# Redesigning a Minibinder for an SCP2 Domain-Containing Protein

Our target was an SCP2 domain-containing protein from Fervidibacillus, possibly just one domain of it.

Target sequence: MDGSRLVATLKAYPYAEILFPKEPLLVQLVVDGQSFFLSIRQGEILFQEEGTMESEIILSGTKAVMEEVIEGKRKLLEAIRLKGLQAKGSYRRLLLLESIFWLAGMQ

Starting binder sequence: MKLKYYAEILEKLKNGGDSSEDVLAAISDFFDELDNDEDDDSVEYYLSPAEQILKKVRNQAVEILKKFIKKEEKKQ

A model of the two together, with the target as the first chain:
């Protein structure tokens, strides 16, 4: 999974920052069993492969489905409902993350 | 969360000639409140009535924002 491309996609669409929270949204992505960590807030997007971050959302799945969701080609909550991804996190935080990916994927 | 309040504000902004500042402020406030509220930690495909309304308000906010963005891009 190419974290620099993900960060670049989120930064390239400046209108997406309207959706970014003031406190960091902390997301663990488990892609084919390998963990990646994403932090999103106003003015900062970080992507790391280190496993020290406590995360509010954990998404688990295949590379193919994860990339579709991150790129906004498939809605996050739909992928979870159809069991294309497994997710842990509050509904509100998952809804926020879905909106960020969906809006950023417009470009 | 004041879901009915946000739904009414967003509906007015969708139909009105309000300034981009009012639209962006309302959308930003809605998403900021999404992050700040504490909720039960579960995802089900049978949403509660409150969660169903929340999803509808979120959909409305995104659609308004998309329309605003397309309008701003044409000014380029």
């Amino acid at each position: 999974m190419d974290g620099s491309r993900l960060v670049a996609t989120l930064k390239a669409y400046p209108y997406a920052e309207i959706l970014f929270p003031k406190e960091p949204l902390l997301v663990q992505l488990v892609v084919d069993g390998q963990s990646f960590f994403l932090s999103i807030r106003q003015g900062e997007i970080l992507f790391q492969e280190e496993g020290t971050m406590e995360s509010e959302i954990i998404l688990s799945g295949t590379k193919a489905v994860m990339e579709e969701v991150i790129e906004g080609k498939r809605k996050l909550l739909e992928a979870i409902r159809l069991k294309g991804l497994q997710a842990k996190g509050s509904y509100r935080r998952l809804l926020l993350l879905e909106s960020i990916f969906w809006l950023a994927g417009m470009q | 969360m004041k879901l009915k309040y946000y739904a009414e504000i967003l509906e007015k902004l969708k139909n009105g000639g309000d300034s981009s500042e009012d639209v962006l402020a309302a959308i930003s406030d809605f998403f900021d409140e999404l992050d700040n509220d504490e909720d039960d930690d579960s995802v089900e495909y049978y949403l509660s009535p409150a969660e169903q309304i929340l999803k509808k308000v979120r959909n409305q906010a995104v659609e308004i924002l998309k329309k605003f963005i397309k309008k701003e891009e044409k000014k380029q």

Nothing here was tested at the bench: the structures, and every effect on binding, are a model's predictions.

## 1. Y45F + R58N

The first design changed two binder residues. Y45, on helix 3, came only slightly into contact with the target's R81. R58, on helix 4, did much more: it packed against the target's L95 and W102, formed a salt bridge with E98, and hydrogen-bonded to S99 and to the backbone of L95. The replacements were Y45F and R58N.

This design was much less likely to bind, by the model, so the starting design remained the current lead. The model could not settle on a bound arrangement, which leaves no new contacts to read. Asparagine is shorter than arginine and carries no charge, so it could not have kept the salt bridge with E98. That probably mattered, though Y45F came along with it.

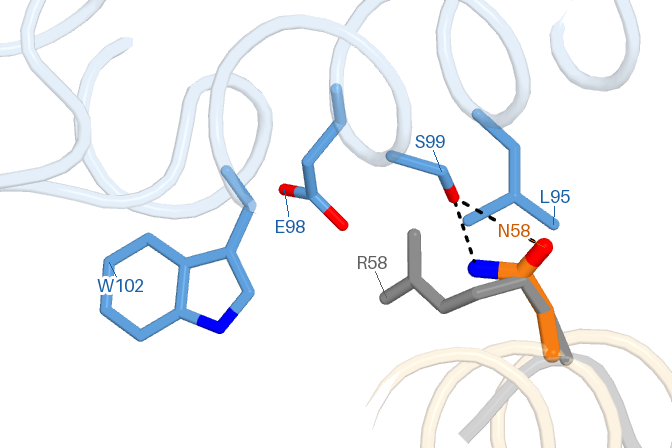
Close-up of R58N, with the old side chain in gray, the new one in orange and the target's L95, E98, S99 and W102 in blue. Throughout, dashed lines are the polar contacts of just the one model drawn; the text goes by what most predictions agree on, which may be fewer bonds.

## 2. L34F + E51D

Next came a replacement on helix 2 and another on helix 4. The binder's L34 packed against the target's R92, and its E51 packed against the target's Y91. L34F put a bulkier, aromatic side chain on helix 2, while E51D kept the negative charge on helix 4 but shortened the side chain.

The model predicted a large drop in binding, and the starting design stayed in place as the current lead. Again there was no trustworthy bound pose, so the fate of both contacts is unknown. The extra bulk of phenylalanine may have been hard to fit at position 34, but the pair cannot be separated.

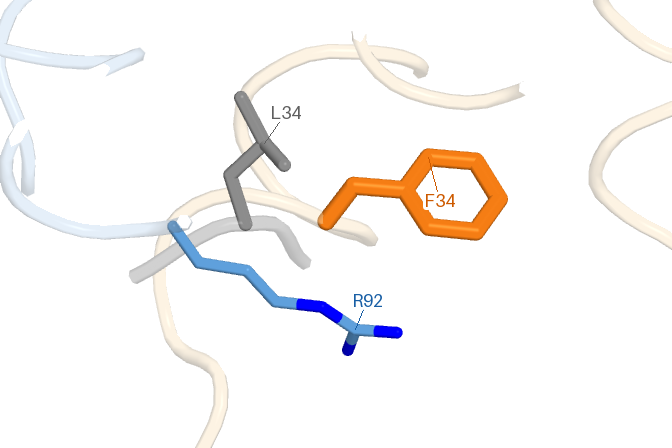
Close-up of L34F, with the target's R92.

## 3. Y45L + R58P + E73N

This design returned to binder positions 45 and 58 and added a third, all starting from the same lead. Y45 still had only its slight contact with the target's R81, and R58 still had its packing, salt bridge and hydrogen bonds around L95, E98, S99 and W102. E73, further along helix 4, had no steady contact with the target. The replacements were Y45L, R58P and E73N.

By the model, this one too was far less likely to bind, and it was set aside. No reliable pose came out of the prediction. Proline is a poor fit within a helix and has no charge to offer E98, so R58P is a likely contributor, though not a proven one.

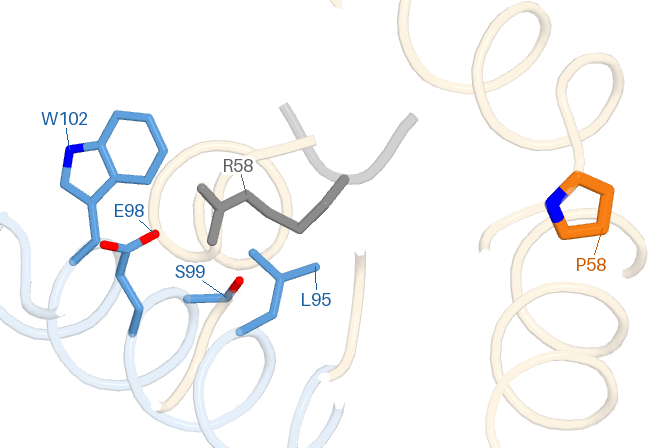
Close-up of R58P, with the variant laid onto the earlier design's pose, beside the target's L95, E98, S99 and W102.

## 4. D41E + E51Y

Here one replacement fell in a loop and one on helix 4. The binder's D41 sat close to the target's G89 and S90 without packing firmly on either. E51 packed against the target's Y91. D41E lengthened an acidic side chain, and E51Y exchanged an acid for an aromatic residue.

The pair was predicted to boost binding, and this design became the current lead. Y51 still packed on Y91 and added a hydrogen bond to it from its own backbone. E41 stayed near G89 and S90 and now came close to Y91 as well. Elsewhere, the binder's D35 gained a salt bridge with the target's R93, while L47 lost its packing on Y91 and R58 its packing on L95. An aromatic ring probably suits Y91 better than a charged side chain does, though D41E may have helped.

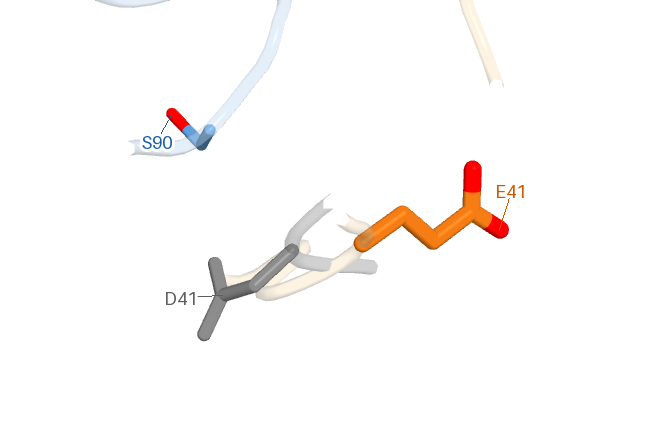
Close-up of D41E, with the target's S90.

## 5. Y46M + Y51F

Both replacements in this design took away a tyrosine. On helix 3, the binder's Y46 packed against the target's R81 and Y91. On helix 4, the newly installed Y51 packed on Y91 and held its backbone hydrogen bond there. The replacements were Y46M and Y51F.

Binding was again predicted to improve, and the design took over as the current lead. M46 kept Y91 but let go of R81. F51 reached three target residues, L77, Y91 and L95, although its backbone hydrogen bond was no longer seen. The binder's D40 gained a backbone-to-backbone hydrogen bond with Y91, and L34 no longer packed on R92. Losing the polar hydroxyl probably suited F51 to its greasy neighbors L77 and L95, but the share owed to Y46M is unknown.

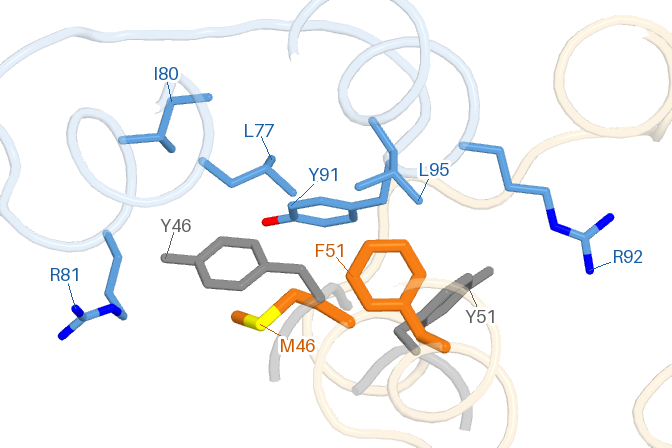
Close-up of Y51F and Y46M, with the target's L77, I80, R81, Y91, R92 and L95.

## 6. M46E + R58F

The sixth design replaced the new M46, which packed on the target's Y91, with glutamate. It also replaced R58, which at this stage packed on the target's L95, S99 and W102, paired with E98 and hydrogen-bonded to S99. The replacements were M46E and R58F.

The model made this design much less likely to bind, and the current lead did not change. E46 lost Y91 and made only a slight contact with R81. F58 packed on L95 and L96, but the salt bridge and the hydrogen bond were gone. A large greasy side chain can pack, yet it cannot answer the charge on E98, which probably explains part of the loss. M46E may account for some of it too.

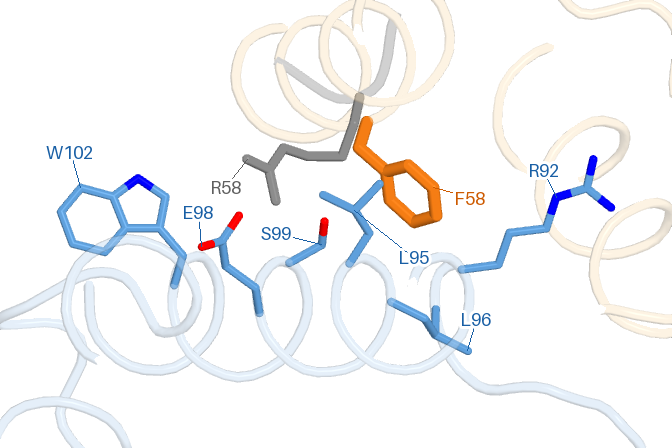
Close-up of R58F, with the target's R92, L95, L96, E98, S99 and W102.

## 7. D32N + L65I

Now the changes moved to gentler ground. The binder's D32, on helix 2, formed a salt bridge with the target's K22. L65, on helix 4, packed against the target's L103. D32N removed a charge, and L65I swapped one greasy side chain for another of the same size.

Predicted binding was essentially unchanged, so the lead stayed as it was. N32 lost the salt bridge and only skirted F20, P21, K22 and Q42, while I65 still packed on L103. Meanwhile, the binder's D40 picked up a salt bridge with the target's R92. That new charge pair may have offset the lost one.

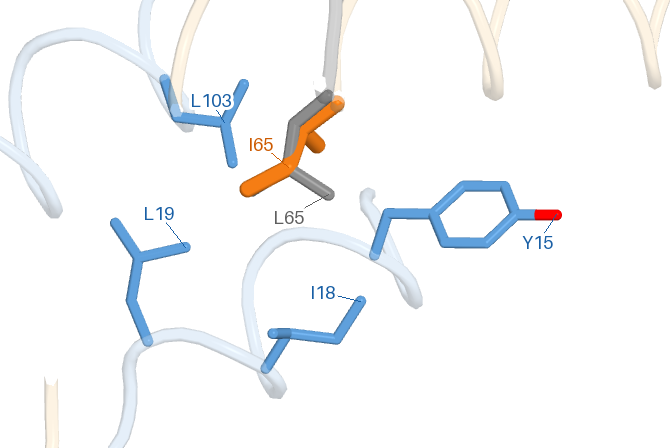
Close-up of L65I, with the target's Y15, I18, L19 and L103.

## 8. L24M + D32S

This design tried position 32 again, from the same lead, alongside another helix 2 residue. The binder's L24 packed on the target's I18, and D32 had its salt bridge with K22. The replacements were L24M and D32S.

The model saw no real difference in binding, and the lead was kept. M24 still packed on I18, as might be expected when one greasy side chain replaces another. S32 had no steady contact with the target, and the binder's I27 lost its packing on I18. As with D32N, losing the salt bridge to K22 came with no clear penalty.

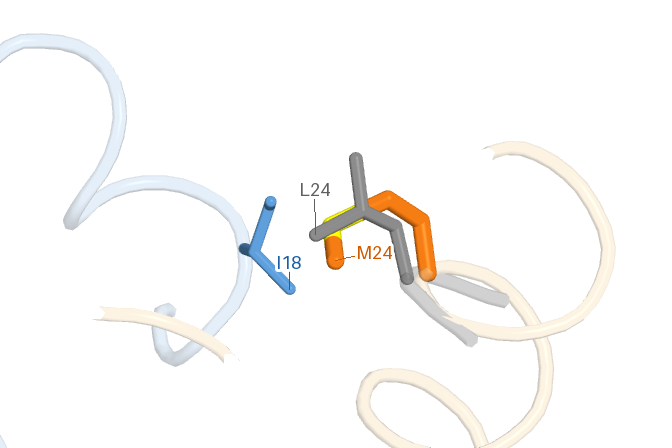
Close-up of L24M, with the target's I18.

## 9. Y6F + L34V + E41Q

Three binder residues changed together here. Y6, on helix 1, had no steady contact with the target. L34, on helix 2, packed on the target's L96. E41, in the loop, packed on G89 and S90. The replacements were Y6F, L34V and E41Q.

This design was far less likely to bind, by the model, and was not carried forward. V34 no longer packed on L96 and came only slightly near R92, while Q41 kept G89 but lost S90. The binder's R58 and V62 both lost their packing on W102, despite a few new contacts nearby. Valine is smaller than leucine and probably filled the space by L96 less well, but three edits came at once.

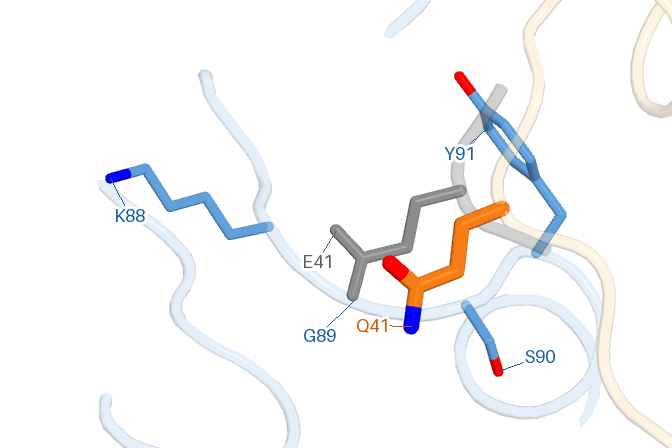
Close-up of E41Q, with the target's K88, G89, S90 and Y91.

## 10. D32E + V62M

Position 32 came up once more, this time with its charge preserved. The binder's D32 formed a salt bridge with the target's K22, and V62, on helix 4, packed on W102. The replacements were D32E and V62M.

The design was predicted to boost binding, and it became the current lead. E32 held the salt bridge with K22. M62 kept W102 and also packed on the target's L19, S99 and L103. Methionine's longer, flexible, greasy side chain is a likely reason for the gain, although D32E was present too. There was a cost: R58 lost its packing on S99, and L65 its packing on L103.

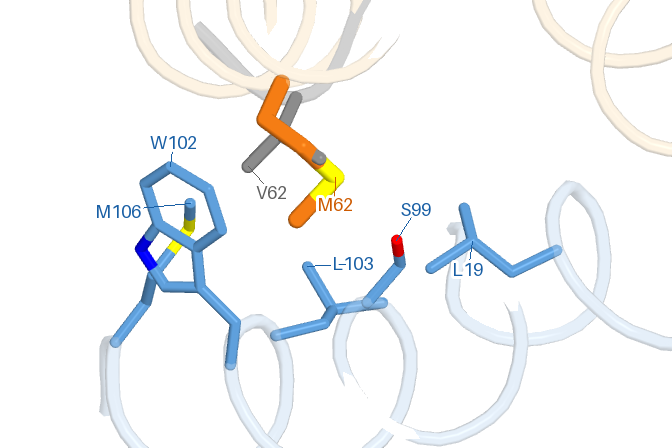
Close-up of V62M, with the target's L19, S99, W102, L103 and M106.

## 11. S42D + N59D

Both replacements here introduced a negative charge. The binder's S42, in the loop, had a slight contact with the target's Y91. N59, on helix 4, packed on the target's W102. The replacements were S42D and N59D.

Binding was predicted to diminish, plainly though not drastically, and the lead stood. D42 was still only loosely near Y91. D59 pulled back to a marginal contact with W102, while the binder's V43 gained packing on Y91. A charged side chain is probably a less comfortable neighbor for the aromatic W102 than neutral asparagine, but S42D cannot be ruled out as a cause.

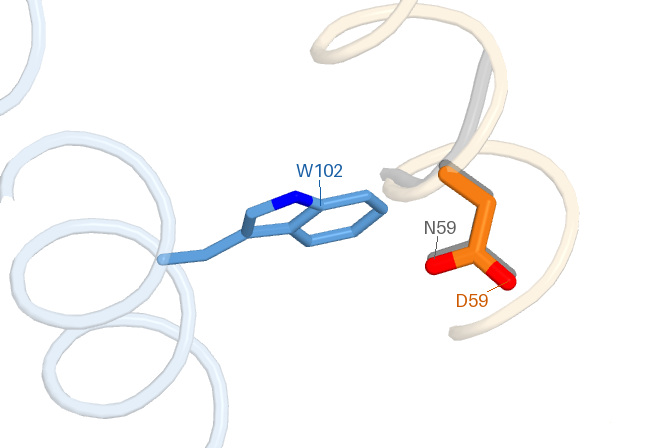
Close-up of N59D, with the target's W102.

## 12. E41T + K66F

The loop and helix 4 changed together again. The binder's E41 packed on the target's G89, and K66 packed on M106. E41T gave up a charge for a smaller polar residue, and K66F gave up a charge for an aromatic ring.

Predicted binding held level, and the current lead was retained. T41 packed on S90 instead of G89. F66 packed on W102, L103 and M106, a broader contact than lysine had made. The binder's L65 gained packing on L19, while I69 lost Y13. The contacts do not explain why the wider reach of F66 brought no predicted gain.

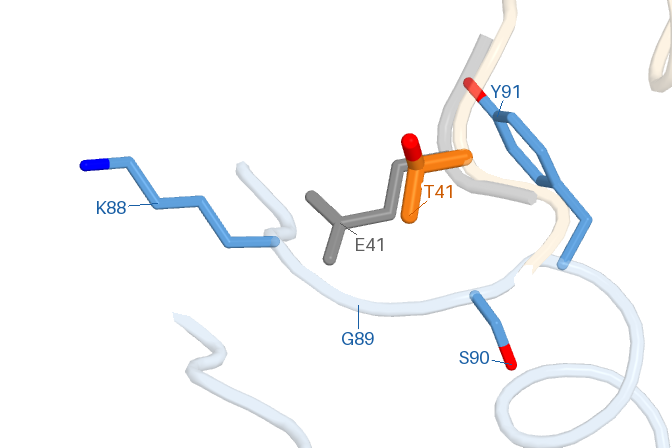
Close-up of E41T, with the target's K88, G89, S90 and Y91.

## 13. D35E + L65F + I69L

The binder's D35, on helix 2, packed on the target's P21 and L96 and formed a salt bridge with R93. On helix 4, L65 lay loosely near Y15, I18, L19 and L103, and I69 packed on Y13 and Y15. The replacements were D35E, L65F and I69L.

By the model, this design was about as likely to bind as the current lead, which therefore stayed. F65 packed firmly on all four of its target neighbors, and L69 kept both of its own. E35 held P21 but lost L96 and the salt bridge; its side chain hydrogen-bonded to the backbones of K22 and E23, and its backbone to R93. The gains and losses may simply have balanced.

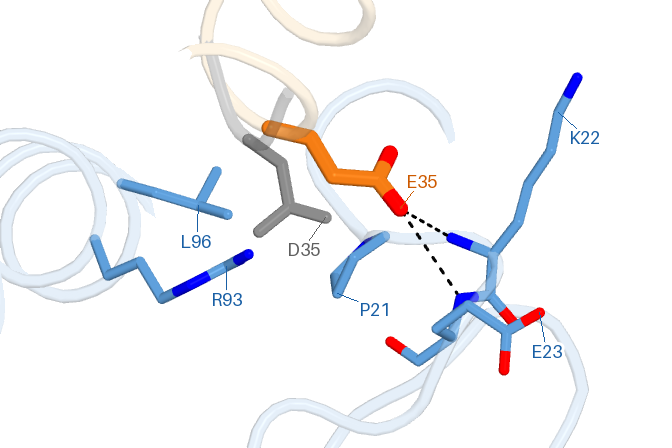
Close-up of D35E, with the target's P21, K22, E23, R93 and L96.

## 14. L24K + D35A + E38P

Three more binder residues changed at once. L24 packed on the target's Y15 and I18. D35 packed on P21 and L96 and paired with R93. E38, in the loop, was only slightly in contact with R92. The replacements were L24K, D35A and E38P.

This design was predicted to boost binding and became the current lead. K24 kept I18 but lost Y15. A35 kept P21, and its backbone hydrogen-bonded to R93, though the salt bridge was gone. P38 had no steady contact. The binder's E32 now packed on K22 and hydrogen-bonded to its backbone in place of their salt bridge, and L65 gained L19. These contacts do not clearly account for the improvement, and no single replacement can claim it.

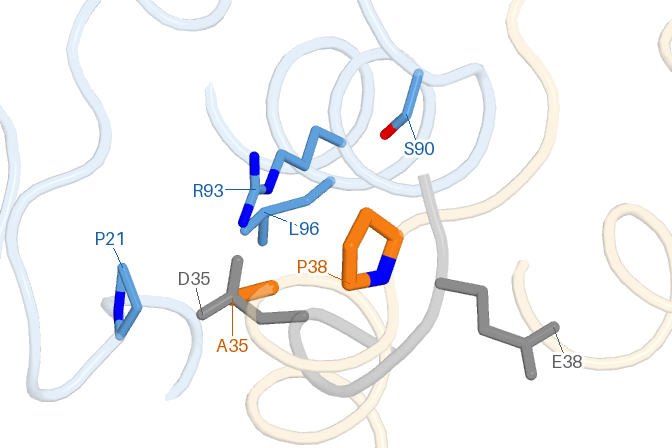
Close-up of D35A and E38P, with the target's P21, S90, R93 and L96.

## 15. F31W + D37L + K55R

The next three binder residues all touched the target. F31, on helix 2, packed on L19, L96 and S99. D37, in the loop, packed on R92 and formed a salt bridge with it. K55, on helix 4, packed on L95. The replacements were F31W, D37L and K55R.

Binding was predicted to fall sharply, and the lead was unchanged. W31 packed on the same three residues as F31. L37 still packed on R92 but could not form a salt bridge, and R55 had only a weak contact with L95. The missing negative charge opposite R92 is a plausible cause, though the other two replacements remain possible contributors.

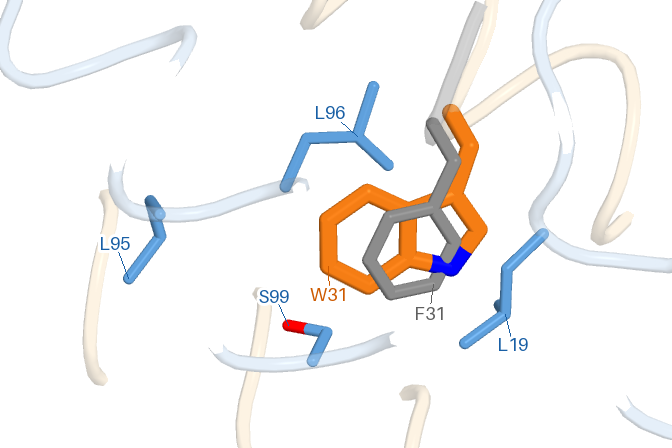
Close-up of F31W, with the target's L19, L95, L96 and S99.

## 16. Y45F + R58I + L65I

The last design came back to R58, which once more packed on the target's L95 and W102, paired with E98, and hydrogen-bonded to S99 and the backbone of L95. The binder's Y45 now packed on Y91, and L65 packed on I18, L19 and L103. The replacements were Y45F, R58I and L65I.

The model made this design much less likely to bind, so the current lead kept its place. F45 still packed on Y91, I65 kept only L103, and I58 kept only its packing on L95. The binder's M62 also lost S99 and W102. Isoleucine cannot pair with E98, which is again the likeliest reason, but not an isolated one.

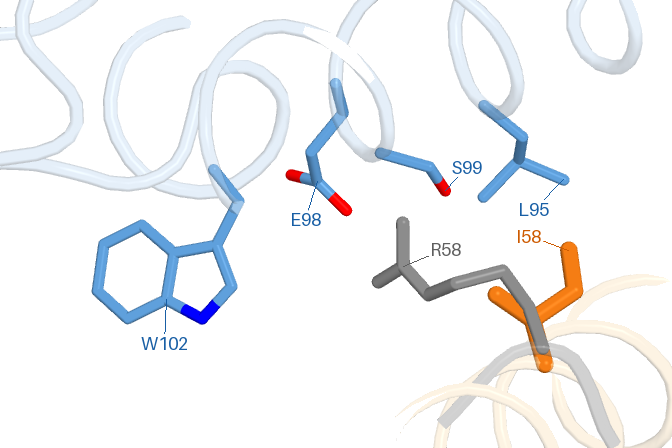
Close-up of R58I, with the target's L95, E98, S99 and W102.

## The final design

The design from trial 14 finished as the overall best, and it was predicted to bind far better than the starting design.

Final binder sequence: MKLKYYAEILEKLKNGGDSSEDVKAAISDFFEELANDPDDESVEYMLSPAFQILKKVRNQAMEILKKFIKKEEKKQ

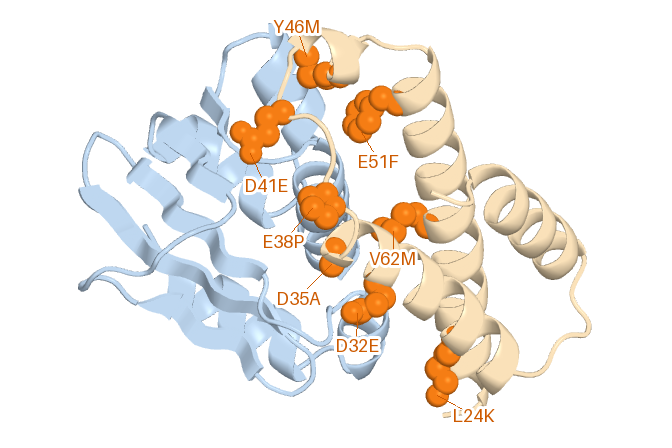
The whole final complex, with the target in pale blue, the binder in pale orange, and the side chains that differ from the start as orange spheres.

## What this target wants from a binder

The predictions favored an arginine at binder position 58, facing the target's L95, E98, S99 and W102. Asparagine, proline, phenylalanine and isoleucine each came with a large predicted loss. Other edits were always present, so the case is strong but not closed.

Near the target's Y91, the predictions favored greasy or aromatic side chains: phenylalanine at 51, which also reached L77 and L95, and methionine at 46. Acids at these two positions are best avoided, though they too were tested only in company. At 62, facing W102 and its neighbors, methionine looked better than valine, and at 59 a negative charge looked unwise.

On helix 2, leucine at 34 seems worth keeping, since designs with either a larger or a smaller side chain there fared much worse. Phenylalanine at 31 and aspartate at 37, opposite R92, also look worth keeping, but one shared trial cannot say which mattered.

Other positions were more forgiving. Position 65 tolerated isoleucine or phenylalanine in designs that kept R58. Position 32 tolerated the loss of its charge, and position 35 did not need its salt bridge with R93. The broad lesson, as far as these predictions go, is to fill the greasy surface around Y91, L95 and W102, answer the charge on E98, and treat extra contacts as no guarantee of better binding.